Client: The target is protein Rrf1 from Nitratidesulfovibrio vulgaris.

Target sequence: MPARILVVQEDPDIAAYLVSLFRQAGYKADAATEGPDAVEMVQASRPDVVFLDLALPQRWGPRFYSWMVTQPGCGNVPVVLVTDFAGLELMVPNAVGTVDKPFDPVLLLALVDRALATYAKGTPDTPDTTGAPAPDNR

Starting minibinder: MSYEELHVEAFEKAVDFAKEMKKYKKYSKELFKKMKKRYYNLAKKYRERIAKEGQGVIEFIKELDKLYEEYQKELKKVLKKAKKKGILN

Structure prediction before any mutation:
């Protein structure tokens, strides 16, 4: 089964580019351009890797991440941060790297490979509890 | 407050601080580089403390607030200089 990549990115052109790249590489990839949509996508299907834009409106970058890691099976989902500010990834224990424009497709795919390798090392999932309610800010 | 709630607060503050530093970068690349480096060192220290001891978020928030206050003080000087040069209205 191909790995599932969730792209959380406000800019629809960036989101479409990343999804197309990952699908062409053989992954299942989908995008959310808003935080609430990203929440719905995680609730519908757990991602294997998340590409997360930290500059989403209304602090949805930190809010989505902090919520997602409370969801069943998502405590150790690897994250690639889309950011131009080095150091924000240090707030994200599951961060495997950062990327920014202009995107290098070789680097993007290498980060996915690194993310999947880290997860495949048998990093234990946090034992499941009922996931926290989604943030309510619409 | 739980660790999770405090970590969310810390993470939001870090993102907001990064956004503000970027907003004013054009008035002083030197201030931006200095404060970004100091933020990076604080975040690295926090990450290491969490990994080693399982705690440190309260100390990180205090240190980040202090760094933000220092940034605001220096930014005020940069903006006053920019206004005198007619770069800022």
């Amino acid at each position: 089964m191909p790995a599932r990549i969730l792209v959380v990115q406000e800019d629809p052109d960036i989101a479409a580019y990343l999804v197309s790249l990952f699908r062409q590489a053989g992954y299942k990839a989908d995008a959310a351009t808003e935080g609430p949509d990203a929440v719905e996508m995680v609730q519908a299907s757990r991602p294997d890797v998340v590409f997360l834009d930290l500059a989403l409106p209304q602090r949805w970058g930190p809010r989505f991440y902090s919520w997602m890691v409370t969801q069943p099976g998502c405590g150790n989902v690897p994250v690639v941060l889309v950011t131009d500010f080095a150091g924000l990834e240090l707030m994200v224990p599951n961060a495997v790297g950062t990327v920014d424009k202009p995107f290098d497709p070789v680097l993007l795919l290498a980060l996915v490979d690194r993310a999947l390798a880290t997860y495949a090392k048998g990093t234990p999932d946090t034992p499941d509890t009922t996931g926290a309610p989604a943030p309510d800010n619409r | 407050m739980s660790y999770e709630e405090l970590h969310v607060e810390a993470f939001e503050k870090a993102v907001d601080f990064a956004k503000e530093m970027k907003k004013y970068k054009k008035y002083s690349k030197e201030l931006f580089k200095k404060m970004k480096k100091r933020y990076y060192n604080l975040a690295k220290k926090y990450r290491e403390r969490i990994a080693k001891e399982g705690q440190g978020v309260i100390e990180f928030i205090k240190e980040l607030d202090k760094l933000y206050e220092e940034y605001q003080k220096e930014l005020k000087k940069v903006l006053k200089k920019a206004k005198k040069k007619g770069i800022l209205n």

Consultant: None of these binders has been made or assayed, so every structure and binding effect is a prediction.

Client: What does Y39V do in the binder's second helix?

Consultant: Predicted affinity falls sharply. Y39 lies against target F85, G87 and L88 and hydrogen-bonds to the G87 backbone, whereas valine makes no lasting contact. The short side chain probably cannot reach this patch. The starting design remains the parent sequence.

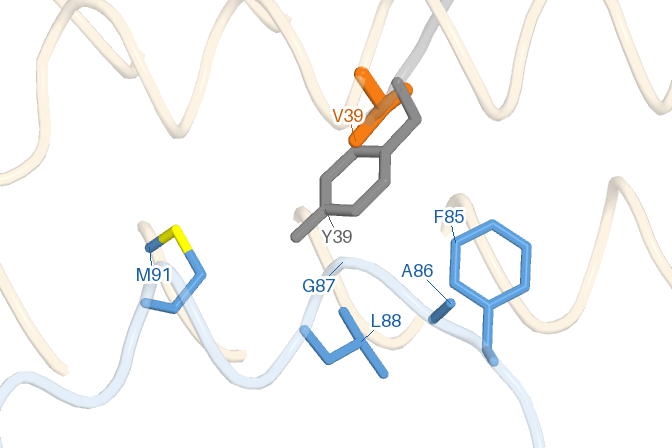
Binder substitution Y39V, with the old side chain in gray, the new one in orange, and target residues including F85, G87 and L88 in blue. Each close-up shows one of several predicted models, with close polar atoms joined by dashes; only those that persist from model to model count as bonds in the text.

Client: And K36E, in the same helix?

Consultant: It is predicted to be helpful. Both side chains rest against target F85 and A86, but glutamate adds a hydrogen bond to the A86 backbone. A carboxylate can accept a bond from a backbone amide, which lysine cannot, and that may explain the gain. K36E joins the parent sequence.

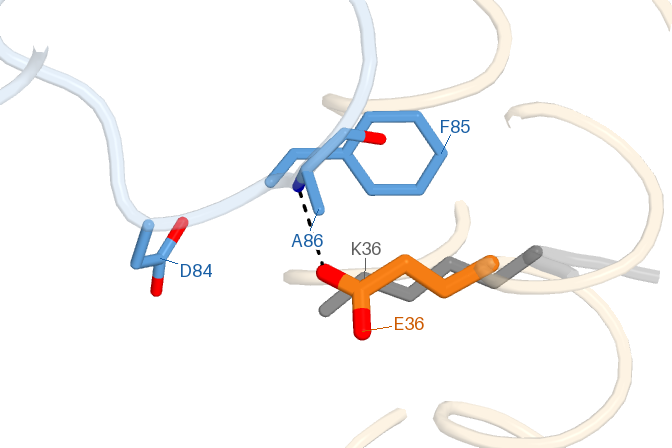
Binder substitution K36E beside target D84, F85 and A86.

Client: What about V15G in the first helix?

Consultant: The modelled interaction gets much weaker. V15 sits among target L54, P62 and L88, while glycine only grazes L88. Removing the side chain likely leaves a hydrophobic gap, and glycine may also loosen the helix. The parent sequence keeps V15.

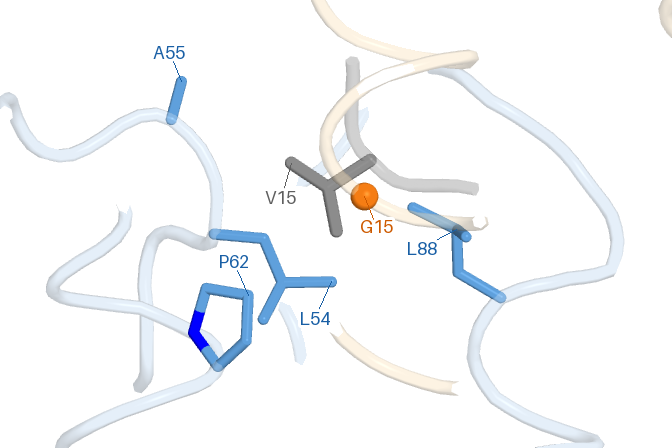
Binder substitution V15G with target L54, A55, P62 and L88.

Client: How does A18F fare, a turn further along?

Consultant: It is predicted to be very harmful. A18 meets target F85 and L88. Phenylalanine keeps those partners and adds target D84, but binder K22 loses its packing against D84, and binder F32 parts from F85. The ring seems to crowd its neighbors, so alanine stays.

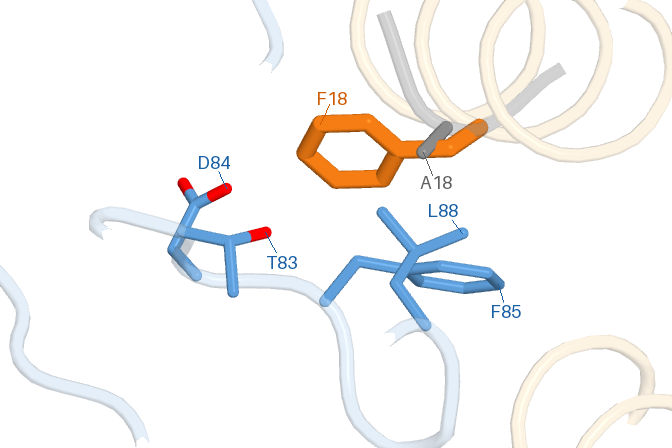
Binder substitution A18F near target D84, F85 and L88.

Client: Suppose A18V is paired with R47W in the second helix.

Consultant: Predicted affinity falls. V18 touches the same target residues as alanine. R47 rests on target L90, while tryptophan contacts both L90 and M91 and hydrogen-bonds to their backbone. However, binder Y39, A43 and I50 lose contact with target L88, L90 and M91, respectively. Added bulk may disturb the second helix's fit, but either substitution could be responsible, and neither is kept.

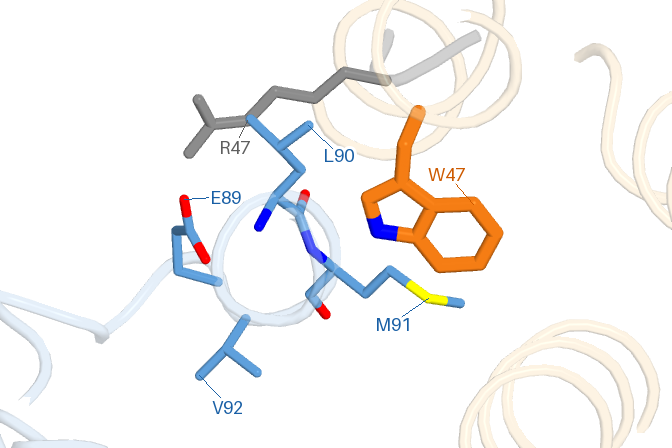
Binder substitution R47W with target E89, L90, M91 and V92.

Client: What happens with E12D in the first helix, together with Y39N?

Consultant: This variant weakens the modelled interaction. Aspartate preserves E12's salt bridge to target R59 but no longer reaches P62. Asparagine merely brushes target F85, where tyrosine covers F85, G87 and L88. Lost packing is a plausible cause, though the blame cannot be divided. The parent sequence is unchanged.

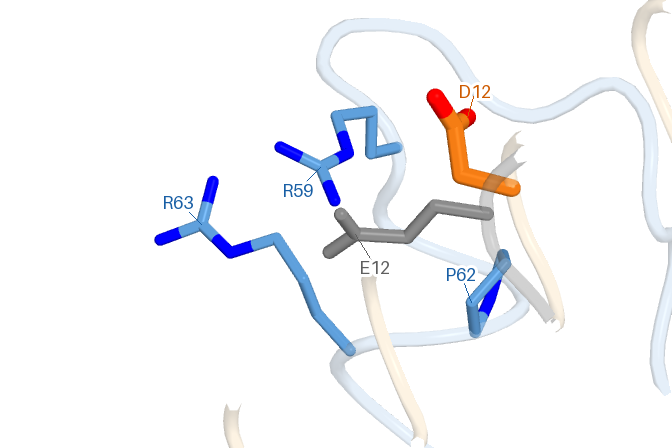
Binder substitution E12D beside target R59, P62 and R63.

Client: How about V15Y?

Consultant: It is predicted to be harmless, with no real gain. Tyrosine retains valine's contacts with target L54 and P62 and trades L88 for A55. Elsewhere, binder E12 loses its salt bridge to target R59, while binder H7 gains a hydrogen bond to target S66. These shifts may offset each other. Valine stays.

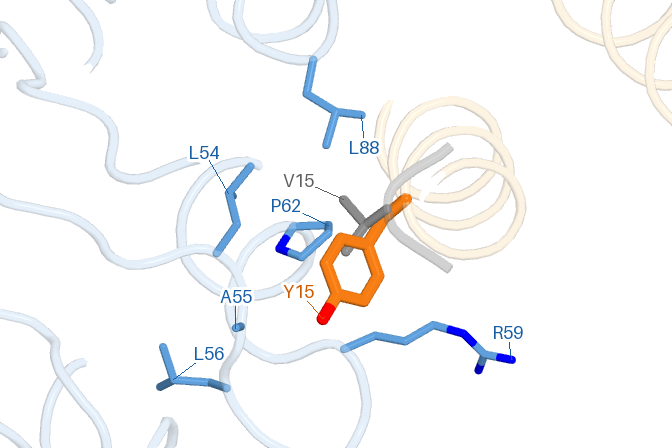
Binder substitution V15Y with target residues including L54, A55, P62 and L88.

Client: And V15F?

Consultant: Predicted affinity is essentially unchanged, so V15 remains. Like tyrosine, phenylalanine meets target L54, A55 and P62 and gives up L88, suggesting that the hydroxyl matters little. Taken with glycine, these variants imply that the position needs hydrophobic bulk but is flexible about its size.

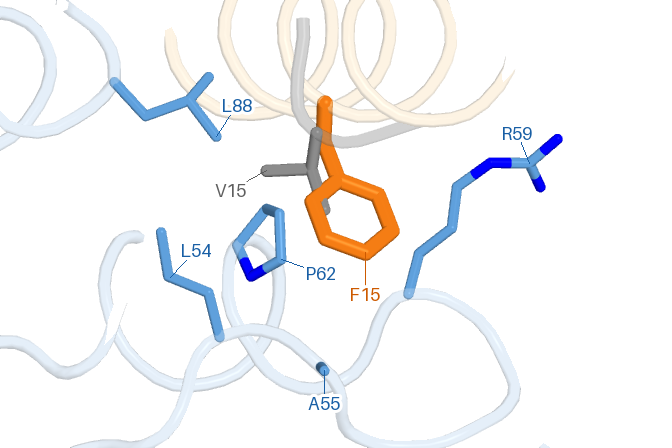
Binder substitution V15F near target L54, A55, R59, P62 and L88.

Client: What comes of F11A in the first helix, combined with Y39M?

Consultant: The result is a large drop in predicted affinity. F11 nestles among target L54, P62, Y65, M91 and V92, of which alanine retains only P62 and M91. Methionine at binder position 39 holds target F85 but loses G87 and L88. Each substitution removes an aromatic ring from a largely nonpolar surface, so both may contribute. Neither is carried forward.

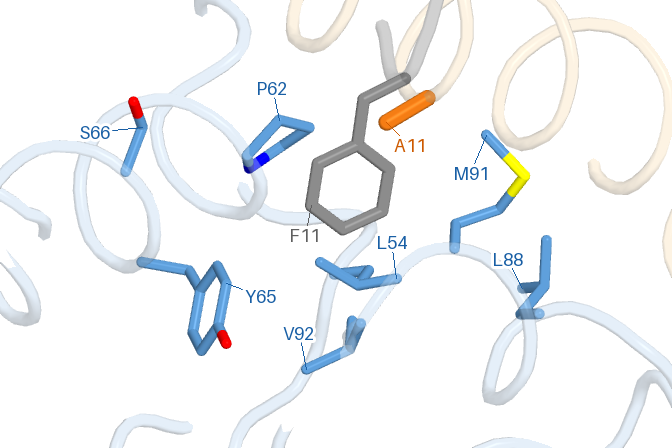
Binder substitution F11A with target residues including L54, P62, Y65, M91 and V92.

Client: What about E12W, E36W and A43H together?

Consultant: The combination is predicted to be severely harmful. In the parent sequence, E12 pairs with target R59, E36 bonds to the target A86 backbone, and A43 in the second helix touches target L90. The variant cannot be placed reliably on the target, so there are no new contacts to interpret. Lost carboxylates and extra bulk are both possible causes, and all three substitutions are dropped.

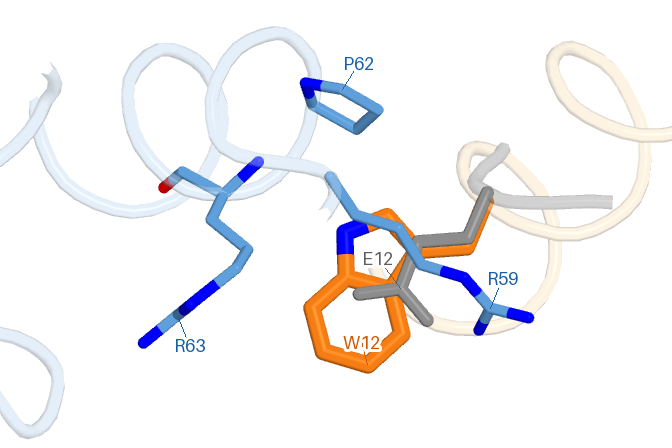
Binder substitution E12W with target R59, P62 and R63.

Client: How does the binder respond to M21A in the first helix and R38K in the second?

Consultant: The modelled interaction gets much stronger. M21 leans on target F85, which alanine scarcely reaches, and neither arginine nor lysine at binder position 38 keeps a contact. The gains appear elsewhere: binder F17 meets target F85, binder V8 meets target S66, and binder K19 hydrogen-bonds to the target L56 backbone. Trimming methionine may let the first helix settle better, but its effect is not separated from that of R38K. Both enter the parent sequence.

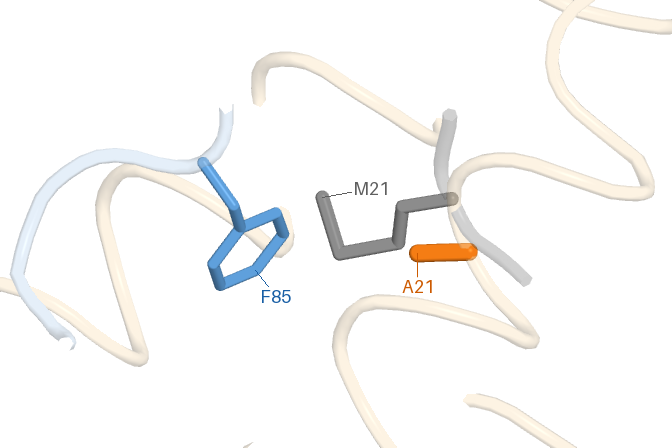
Binder substitution M21A beside target F85.

Client: What if F11L, A21V and Y39F are combined?

Consultant: Predicted affinity holds about level. Leucine keeps F11's contacts with target L54, P62 and V92 but loses Y65 and M91. V21 engages target F85 more fully than alanine, and F39 adds target M91 to tyrosine's partners. All three side chains are hydrophobic, and their gains and losses may balance. The parent sequence stays as it is.

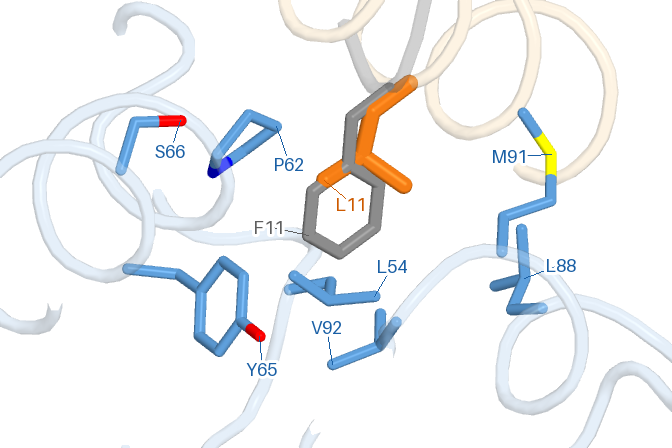
Binder substitution F11L with target residues including L54, P62, Y65, M91 and V92.

Client: And Y39F alone?

Consultant: The modelled interaction is about as strong as before. Phenylalanine covers target F85, G87 and L88, as tyrosine does, and also reaches M91. Given the variants with valine, asparagine and methionine here, the ring appears to matter and the hydroxyl appears dispensable. This variant does not replace the parent sequence.

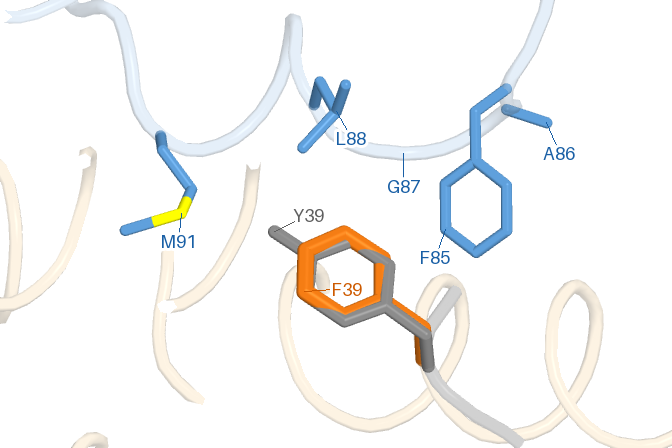
Binder substitution Y39F with target F85, A86, G87, L88 and M91.

Client: What about H7Y and V8L, early in the first helix, along with Y39F?

Consultant: Predicted affinity rises. Y7 preserves histidine's hydrogen bond to the target M91 backbone and adds packing against Y65 and S66. Where V8 touches only target S66, leucine extends to P62 and R63 too. F39 keeps tyrosine's partners. Since Y39F alone is neutral, the gain probably comes from wider coverage by Y7, L8 or both. All three substitutions are kept.

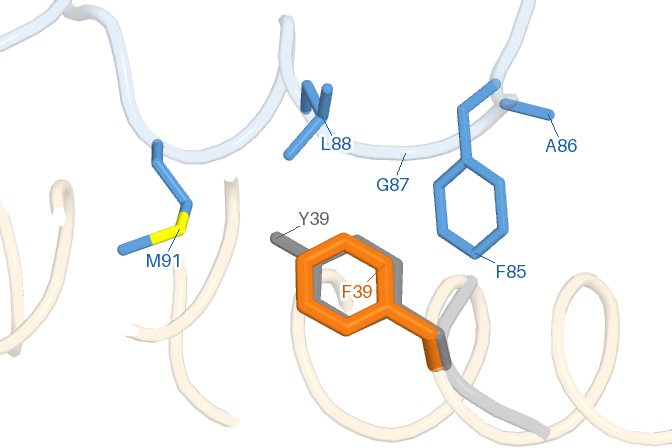
Binder substitution Y39F near target residues including F85, G87 and L88.

Client: Which design comes out best overall?

Consultant: That last variant, which carries H7Y, V8L, M21A, K36E, R38K and Y39F. Its modelled interaction is far stronger than the starting design's, and its interface is predicted with confidence.

Final sequence: MSYEELYLEAFEKAVDFAKEAKKYKKYSKELFKKMEKKFYNLAKKYRERIAKEGQGVIEFIKELDKLYEEYQKELKKVLKKAKKKGILN

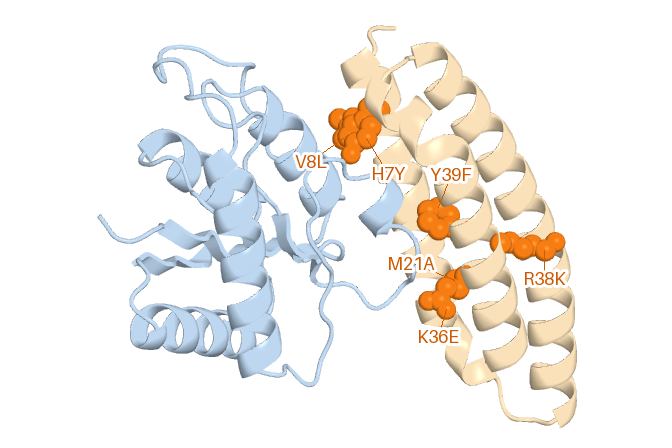
The whole final complex, with the target in pale blue, the binder in pale orange, and side chains that differ from the start as orange spheres.

Client: So what does this target want from a binder?

Consultant: The predictions favor broad hydrophobic coverage. On the binder's first helix, that means a large nonpolar residue at 11 against target L54, P62 and V92, and valine or an aromatic ring at 15. Tyrosine at 7 and leucine at 8, assessed only together, extend the interface around target S66. On the second helix, they favor an aromatic ring at 39 over target F85, G87 and L88, and glutamate at 36 to bond with the target A86 backbone. Binder D16 and K22 form salt bridges with target R59 and D84, though no variant substitutes them.

Near target F85, small side chains appear to suit the binder: alanine at 18, and alanine at 21 in the company of R38K. The predictions argue against glycine at 15, phenylalanine at 18 and loss of the ring at 39. Less certainly, because the evidence comes from combined substitutions, they also discourage alanine at 11 and bulky replacements at 12, 36, 43 and 47.